# Nanobody substitutions against a DUF2750 domain-containing protein

Target, a DUF2750 domain-containing protein from Exiguobacterium: MFGLSAETDNGWAYAPSIIETTDVLLFFSTPEGALACKAEEWEDYHLIELPLDLFVAGWLPNMADDGLLCGLDWSSDLKGMEYDPETVLETIEEAN

Starting nanobody (numbered sequentially along the chain): EVQLVESGGGLVQAGGSLRLSCVASGITSSLDQIAWYRQPPGNERDWVATIEGGRRLYADSVKGRFTVSRDNAKNTLYLQMNSLEPEDTATYYCWDYTTDIWGQGTLVTVSS

In silico complex, binder last:
């Protein structure tokens, strides 16, 4: 699982939700998908590959506790579906 | 080239506090790829806490008691451990998951 990250507070690439008053954190299944979004405000961000275990054990549960949403494989114009982290976690666990 | 050295472990009574350090050397990228793990005696390594993209993430068992932080000028990741319990007894490790490098670990023993 890939993302764009910077060493600043809230330095994980995100967008405001169009559905709720919260943020959508962005994750990608390919490095190419993440890099396609690397422009303008995120040009200085770096590509990072998250181990699946960290995504499942760390990111998804903490995002659920914080009321954040998950954007998977968004297009370079930053459009895509917004998912509950619990739904993403269940989908990954069922695929195993 | 990349090396991680943990320090700050020791013996502490339940309810006490410790601050662990993870000093990274040979790092040319950010500290965003380094996570804290622990291995209780006779058990597997478990994820504890991470700071990535300025977000602090915690395992449920330590949330509210542990705080992860970093000092980029010193290439150091910190783990502040408060309200320690005997179940926190473990060897604590840093892991750079991009290079797959582990530190040697620092032992924390919490007595009741």

All structures and outcomes below were computed, and none was measured experimentally.

## Tyrosine in place of Leu31

The binder's Leu31, in CDR1, hydrogen-bonded through its backbone to target Glu7. The substitution gave a predicted gain, and the mutant became the baseline.

Tyrosine kept that bond, which does not require a particular side chain. Elsewhere, binder Glu52 switched its hydrogen bond from target Trp59 to Ser5 and gained contact with Trp12, while binder Asp32 and Arg70 lost contacts. These shifts did not clearly explain the gain.

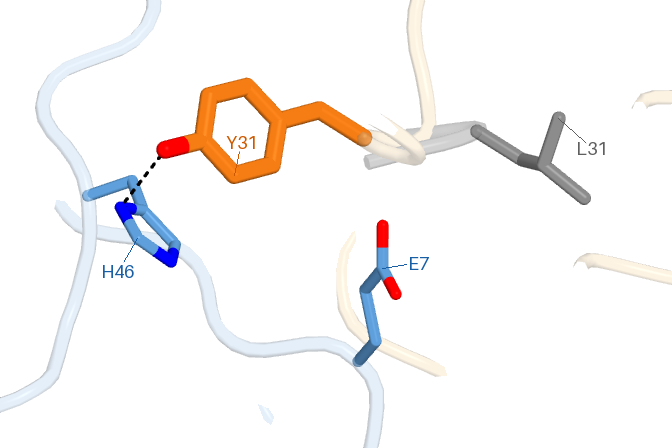
Tyrosine in place of Leu31 near target Glu7 and His46, with the old side chain gray, the new one orange and target residues blue. Here and below, any dashes link polar atoms that lie close in one sampled model; the text counts only contacts that most of the models share.

## Glycine in place of Ser29, leucine in place of Glu52, phenylalanine in place of Tyr97

Binder Ser29 had no steady contact. Glu52, in CDR2, bonded to target Ser5 and lay against Trp12 and Trp59, while Tyr97, in CDR3, rested on target Ile48, Pro51 and Leu54. This mutant was superior by the score, and all three substitutions were carried forward.

Gly29 grazed target His46. Leu52 and Phe97 kept the hydrophobic contacts, and binder Asp32 regained its bond to Ser5. Removing polar groups from nonpolar surroundings may have helped, though the credit could not be divided.

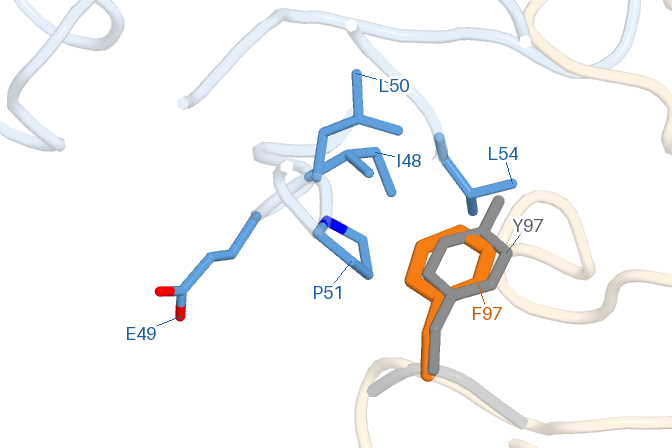
Phenylalanine in place of Tyr97 beside target Ile48, Pro51 and Leu54.

## Leucine in place of Tyr31, glutamine in place of Leu52, asparagine in place of Asp100

In this baseline, Tyr31 touched target Glu7 besides bonding to it, Leu52 lay against the two tryptophans, and Asp100 had no steady partner. Predicted binding was weaker, so the baseline stood.

Leu31 kept only the backbone bond, and Asn100 found no partner. Gln52 retained both tryptophan contacts and added a hydrogen bond to target Trp59, which perhaps failed to repay the cost of taking an amide out of water.

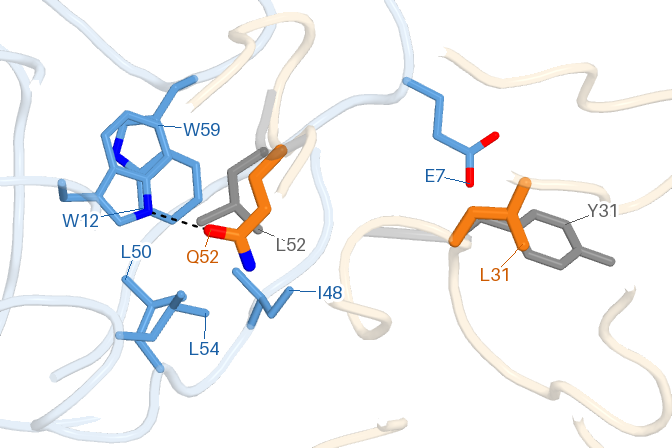
Glutamine in place of Leu52 and leucine in place of Tyr31, with target Glu7, Trp12 and Trp59.

## Phenylalanine in place of Leu52, serine in place of Gly53, histidine in place of Leu57

These CDR2 residues met the target at Trp12 and Trp59 (Leu52), the Gly11 backbone (Gly53), and Trp59 and Asn62 (Leu57). The calculation strongly disfavored the mutant.

No reliable complex emerged. Added bulk may have crowded a closely fitting loop, but no single substitution could be blamed.

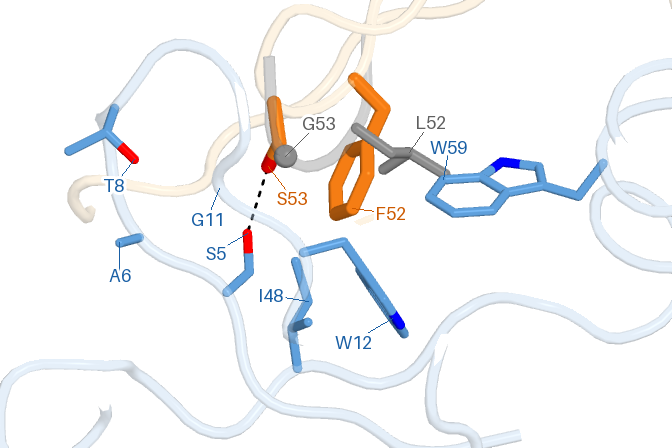
Phenylalanine in place of Leu52 and serine in place of Gly53, near target Gly11, Trp12 and Trp59.

## Histidine in place of Arg55, asparagine in place of Asp100

Arg55, in CDR2, bonded to target Asn10 and leaned on Trp59, whereas Asp100, in CDR3, made no lasting contact. The pair was predicted to be beneficial and entered the baseline.

His55 kept the Trp59 contact without the Asn10 bond, and Asn100 remained unengaged. Binder Gly54 gained a backbone bond to target Thr8, and binder Asp32 no longer sat near the like-charged Glu7. The compact ring may have let CDR2 settle, although neither substitution was tested alone.

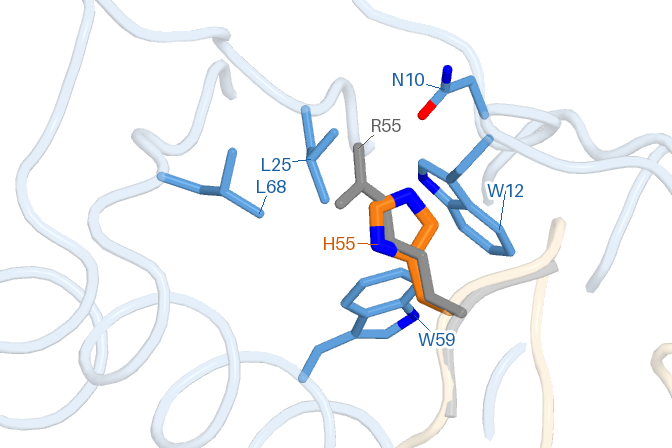
Histidine in place of Arg55 among target Asn10, Trp12 and Trp59.

## Isoleucine in place of Leu52, phenylalanine in place of Leu57, aspartate in place of Tyr58

Both binder leucines touched target Trp59, and the Tyr58 backbone bonded to target Asn62. A large predicted loss followed.

All three positions kept their contacts and Phe57 also reached target Gly58, but His55 lost Trp59. Altered shapes may have disturbed the fit around that tryptophan, or Asp58 may have been repelled by this acidic target.

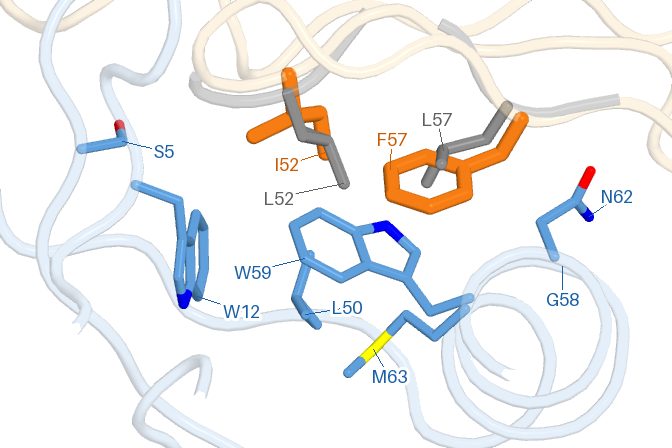
Phenylalanine in place of Leu57 and isoleucine in place of Leu52, near target Trp12, Trp59 and Asn62.

## Histidine in place of Phe97

The binder's Phe97 covered target Ile48, Pro51 and Leu54. This single substitution was predicted to be strongly deleterious.

The mutant could not be placed with confidence. A smaller, polar ring was probably a poor match for three hydrocarbon side chains.

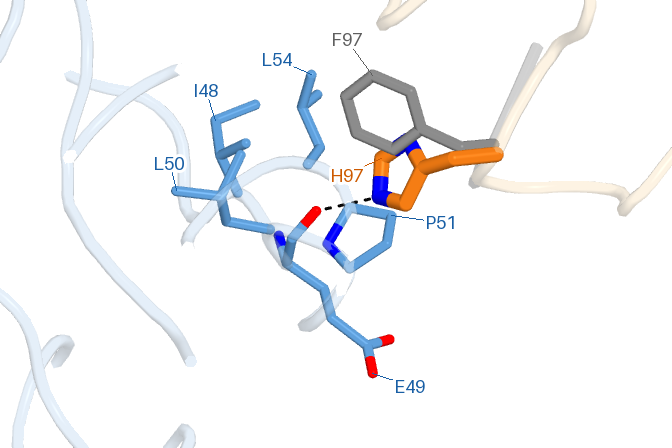
Histidine in place of Phe97 beside target Ile48, Pro51 and Leu54.

## Phenylalanine in place of Leu52

Here only Leu52, the binder's contact with target Trp12 and Trp59, was changed. The mutant was far inferior by the score.

Its docking was uncertain. Both side chains are hydrophobic, so the rigid ring's size or shape was the likely problem. This substitution alone could have accounted for the loss in the earlier triple mutant containing it.

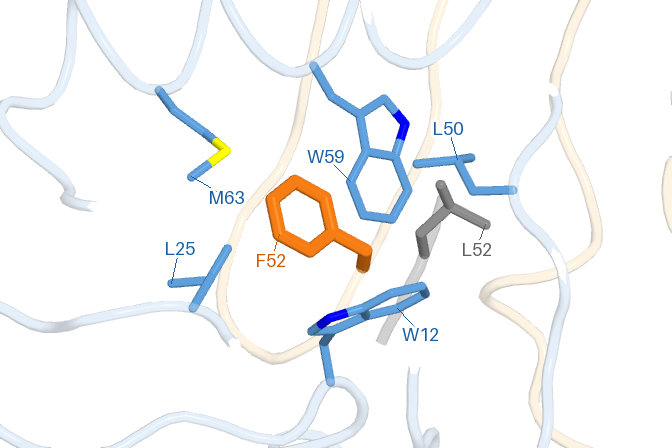
Phenylalanine in place of Leu52 near target Trp12 and Trp59.

## Isoleucine in place of Tyr31, tryptophan in place of His55

Binder Tyr31 engaged target Glu7, and His55 rested against target Trp59. Predicted binding was much weaker.

Trp55 reached target Asn10, Trp59 and Leu68, but Ile31 only brushed Glu7. The binder's Asp32 and Gly54 also lost their bonds to target Ser5 and Thr8. The wider hydrophobic contact apparently did not compensate for these losses.

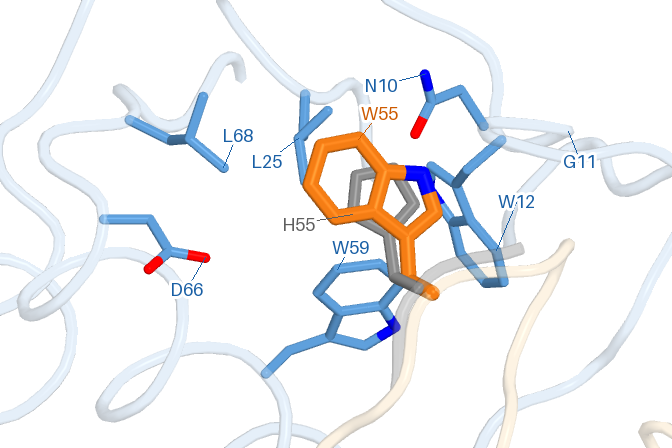
Tryptophan in place of His55 among target Asn10, Trp59 and Leu68.

## Arginine in place of Tyr31, phenylalanine in place of Thr50, histidine in place of Leu57

Tyr31 held target Glu7, Thr50 in CDR2 skimmed target Leu54, and Leu57 lay against target Trp59 and Asn62. The combination was heavily disfavored by the calculation.

No dependable binding mode was found. Arginine might in principle pair with Glu7, but crowding at binder position 50 or polarity at 57 could have outweighed any benefit.

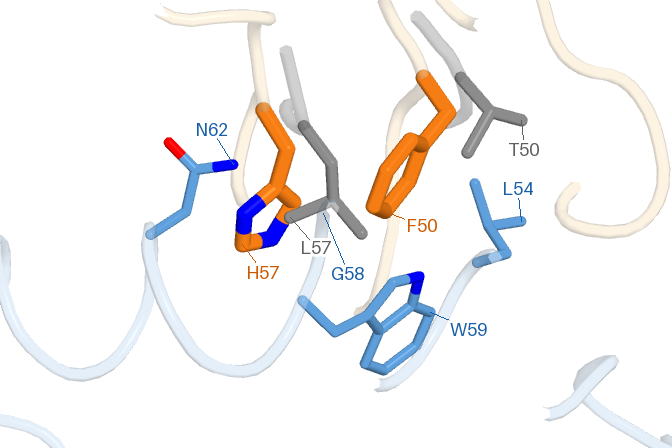
Histidine in place of Leu57 and phenylalanine in place of Thr50, near target Leu54, Trp59 and Asn62.

## Tyrosine in place of Phe97

This substitution restored the starting residue where Phe97 met target Ile48, Pro51 and Leu54. It produced a predicted loss.

Tyrosine kept all three contacts, but its hydroxyl found no hydrogen bond to the target. Together with the histidine result, this suggested that the patch preferred a wholly nonpolar ring.

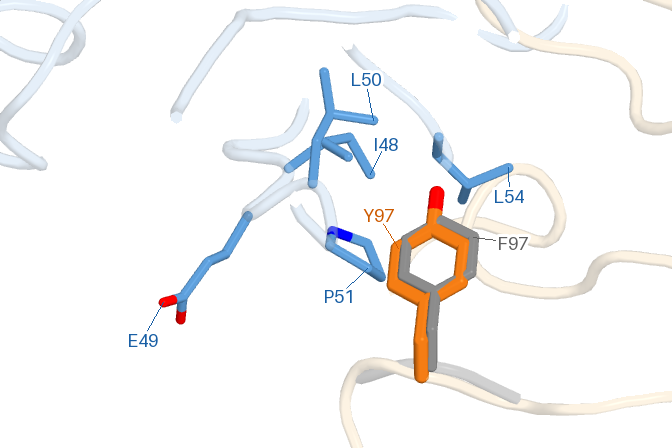
Tyrosine in place of Phe97 beside target Ile48, Pro51 and Leu54.

## Glutamate in place of Asp32, glutamate in place of Ala35, lysine in place of Gly53

In CDR1, Asp32 bonded to target Ser5 and Ala35 lightly touched target Leu54. Gly53 paired with the backbone of target Gly11 and Trp12. The mutant was markedly inferior by the score.

The model gave no trustworthy arrangement. Lysine may not have fitted where two backbones met, and Glu35 would have brought charge toward a hydrophobic residue.

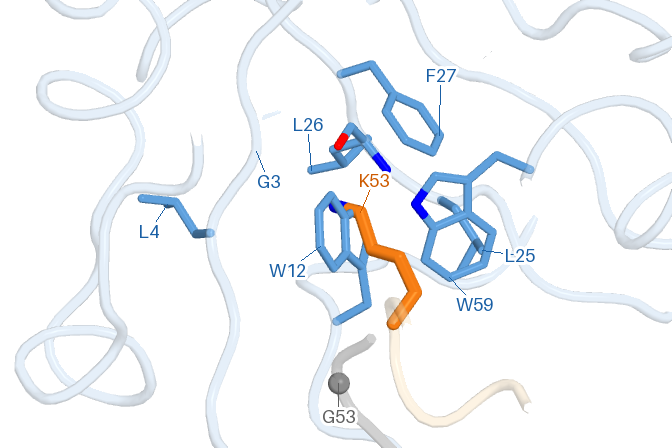
Lysine in place of Gly53, overlaid on the baseline's pose, near target Trp12, Leu25 and Trp59.

## Leucine in place of Tyr31, isoleucine in place of Arg56

Tyr31 bonded to and rested against target Glu7, while Arg56, in CDR2, had only marginal contact with target Asn62. The predicted loss was large.

Ile56 remained marginal, Leu31 lost the bond to Glu7, and binder Gly54 lost its bond to target Thr8. Tyrosine may have helped seat the binder against this target loop, though removing arginine's positive charge could also have mattered.

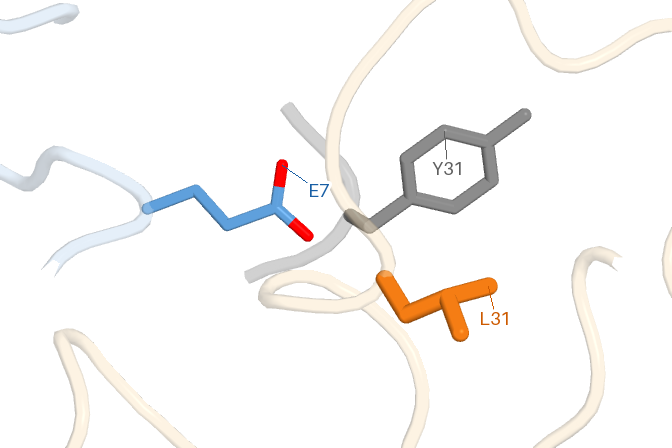
Leucine in place of Tyr31 beside target Glu7.

## Phenylalanine in place of Gly29, leucine in place of Tyr31, phenylalanine in place of Leu52

Binder Gly29 grazed target His46, Tyr31 engaged Glu7, and Leu52 touched both tryptophans. Together the substitutions were predicted to be highly deleterious.

The complex was not confidently modelled. Phe52 had already caused a large loss alone, so little could be learned about the other two.

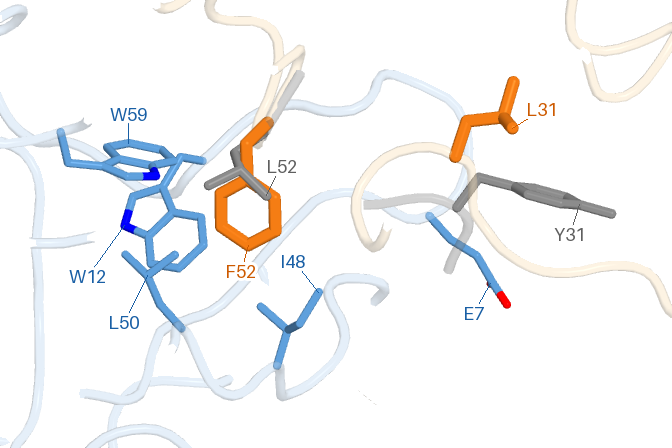
Phenylalanine in place of Leu52 and leucine in place of Tyr31, with target Glu7, Trp12 and Trp59.

## Aspartate in place of Leu57

The binder's Leu57 lay across target Trp59 and Asn62. With aspartate, predicted binding was far weaker.

No convincing pose remained. A short, charged side chain probably could not replace leucine's nonpolar contact with the tryptophan.

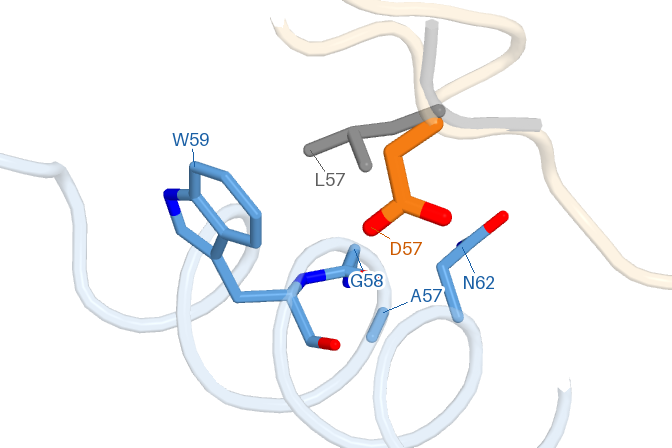
Aspartate in place of Leu57, overlaid on the baseline's pose, near target Trp59 and Asn62.

## Glycine in place of Leu57

This substitution removed the side chain that touched target Trp59 and Asn62. The calculation strongly disfavored it.

Placement was again unreliable. Since glycine added no charge, the loss of leucine's hydrophobic surface was a plausible cause common to both single mutants.

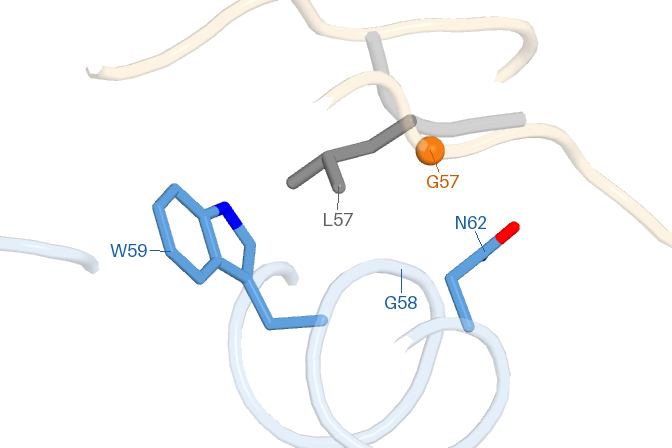
Glycine in place of Leu57 near target Gly58, Trp59 and Asn62.

## The final design and what the target favored

The best design carried Gly29, Tyr31, Leu52, His55, Phe97 and Asn100. It was far superior to the start by the score, and its interface was predicted with confidence.

Final sequence: EVQLVESGGGLVQAGGSLRLSCVASGITGSYDQIAWYRQPPGNERDWVATILGGHRLYADSVKGRFTVSRDNAKNTLYLQMNSLEPEDTATYYCWDFTTNIWGQGTLVTVSS

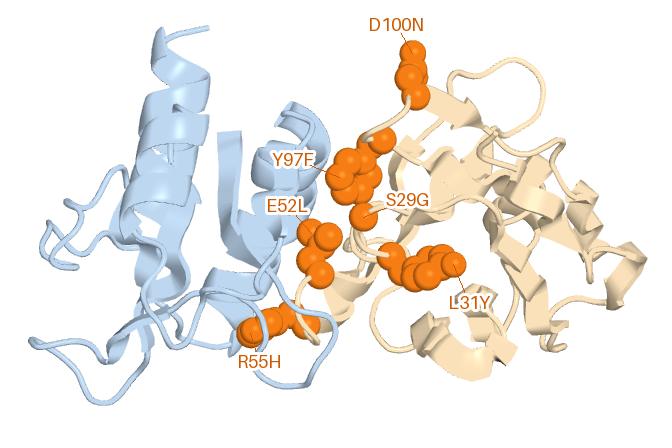
The final complex, with the target pale blue, the binder pale orange and side chains that differ from the start as orange spheres.

The predictions favored closely fitting nonpolar side chains on two target patches. Around Trp12 and Trp59, they favored leucine at binder positions 52 and 57, accompanied by histidine at 55. On Ile48, Pro51 and Leu54, they favored phenylalanine at binder position 97. Binder Trp47 and Trp95 supported this second patch but were never varied.

Along the target's Ser5 to Trp12 stretch, the favored design used Tyr31 against Glu7, Asp32 bonded to Ser5, and backbone bonds from Gly53 and Gly54. Single substitutions argued against phenylalanine at 52, aspartate or glycine at 57, and polar rings at 97. Combined mutants suggested, less firmly, keeping Tyr31 and Gly53. Extra contacts brought no predicted benefit in mutants that lost existing ones around Trp59 or Glu7.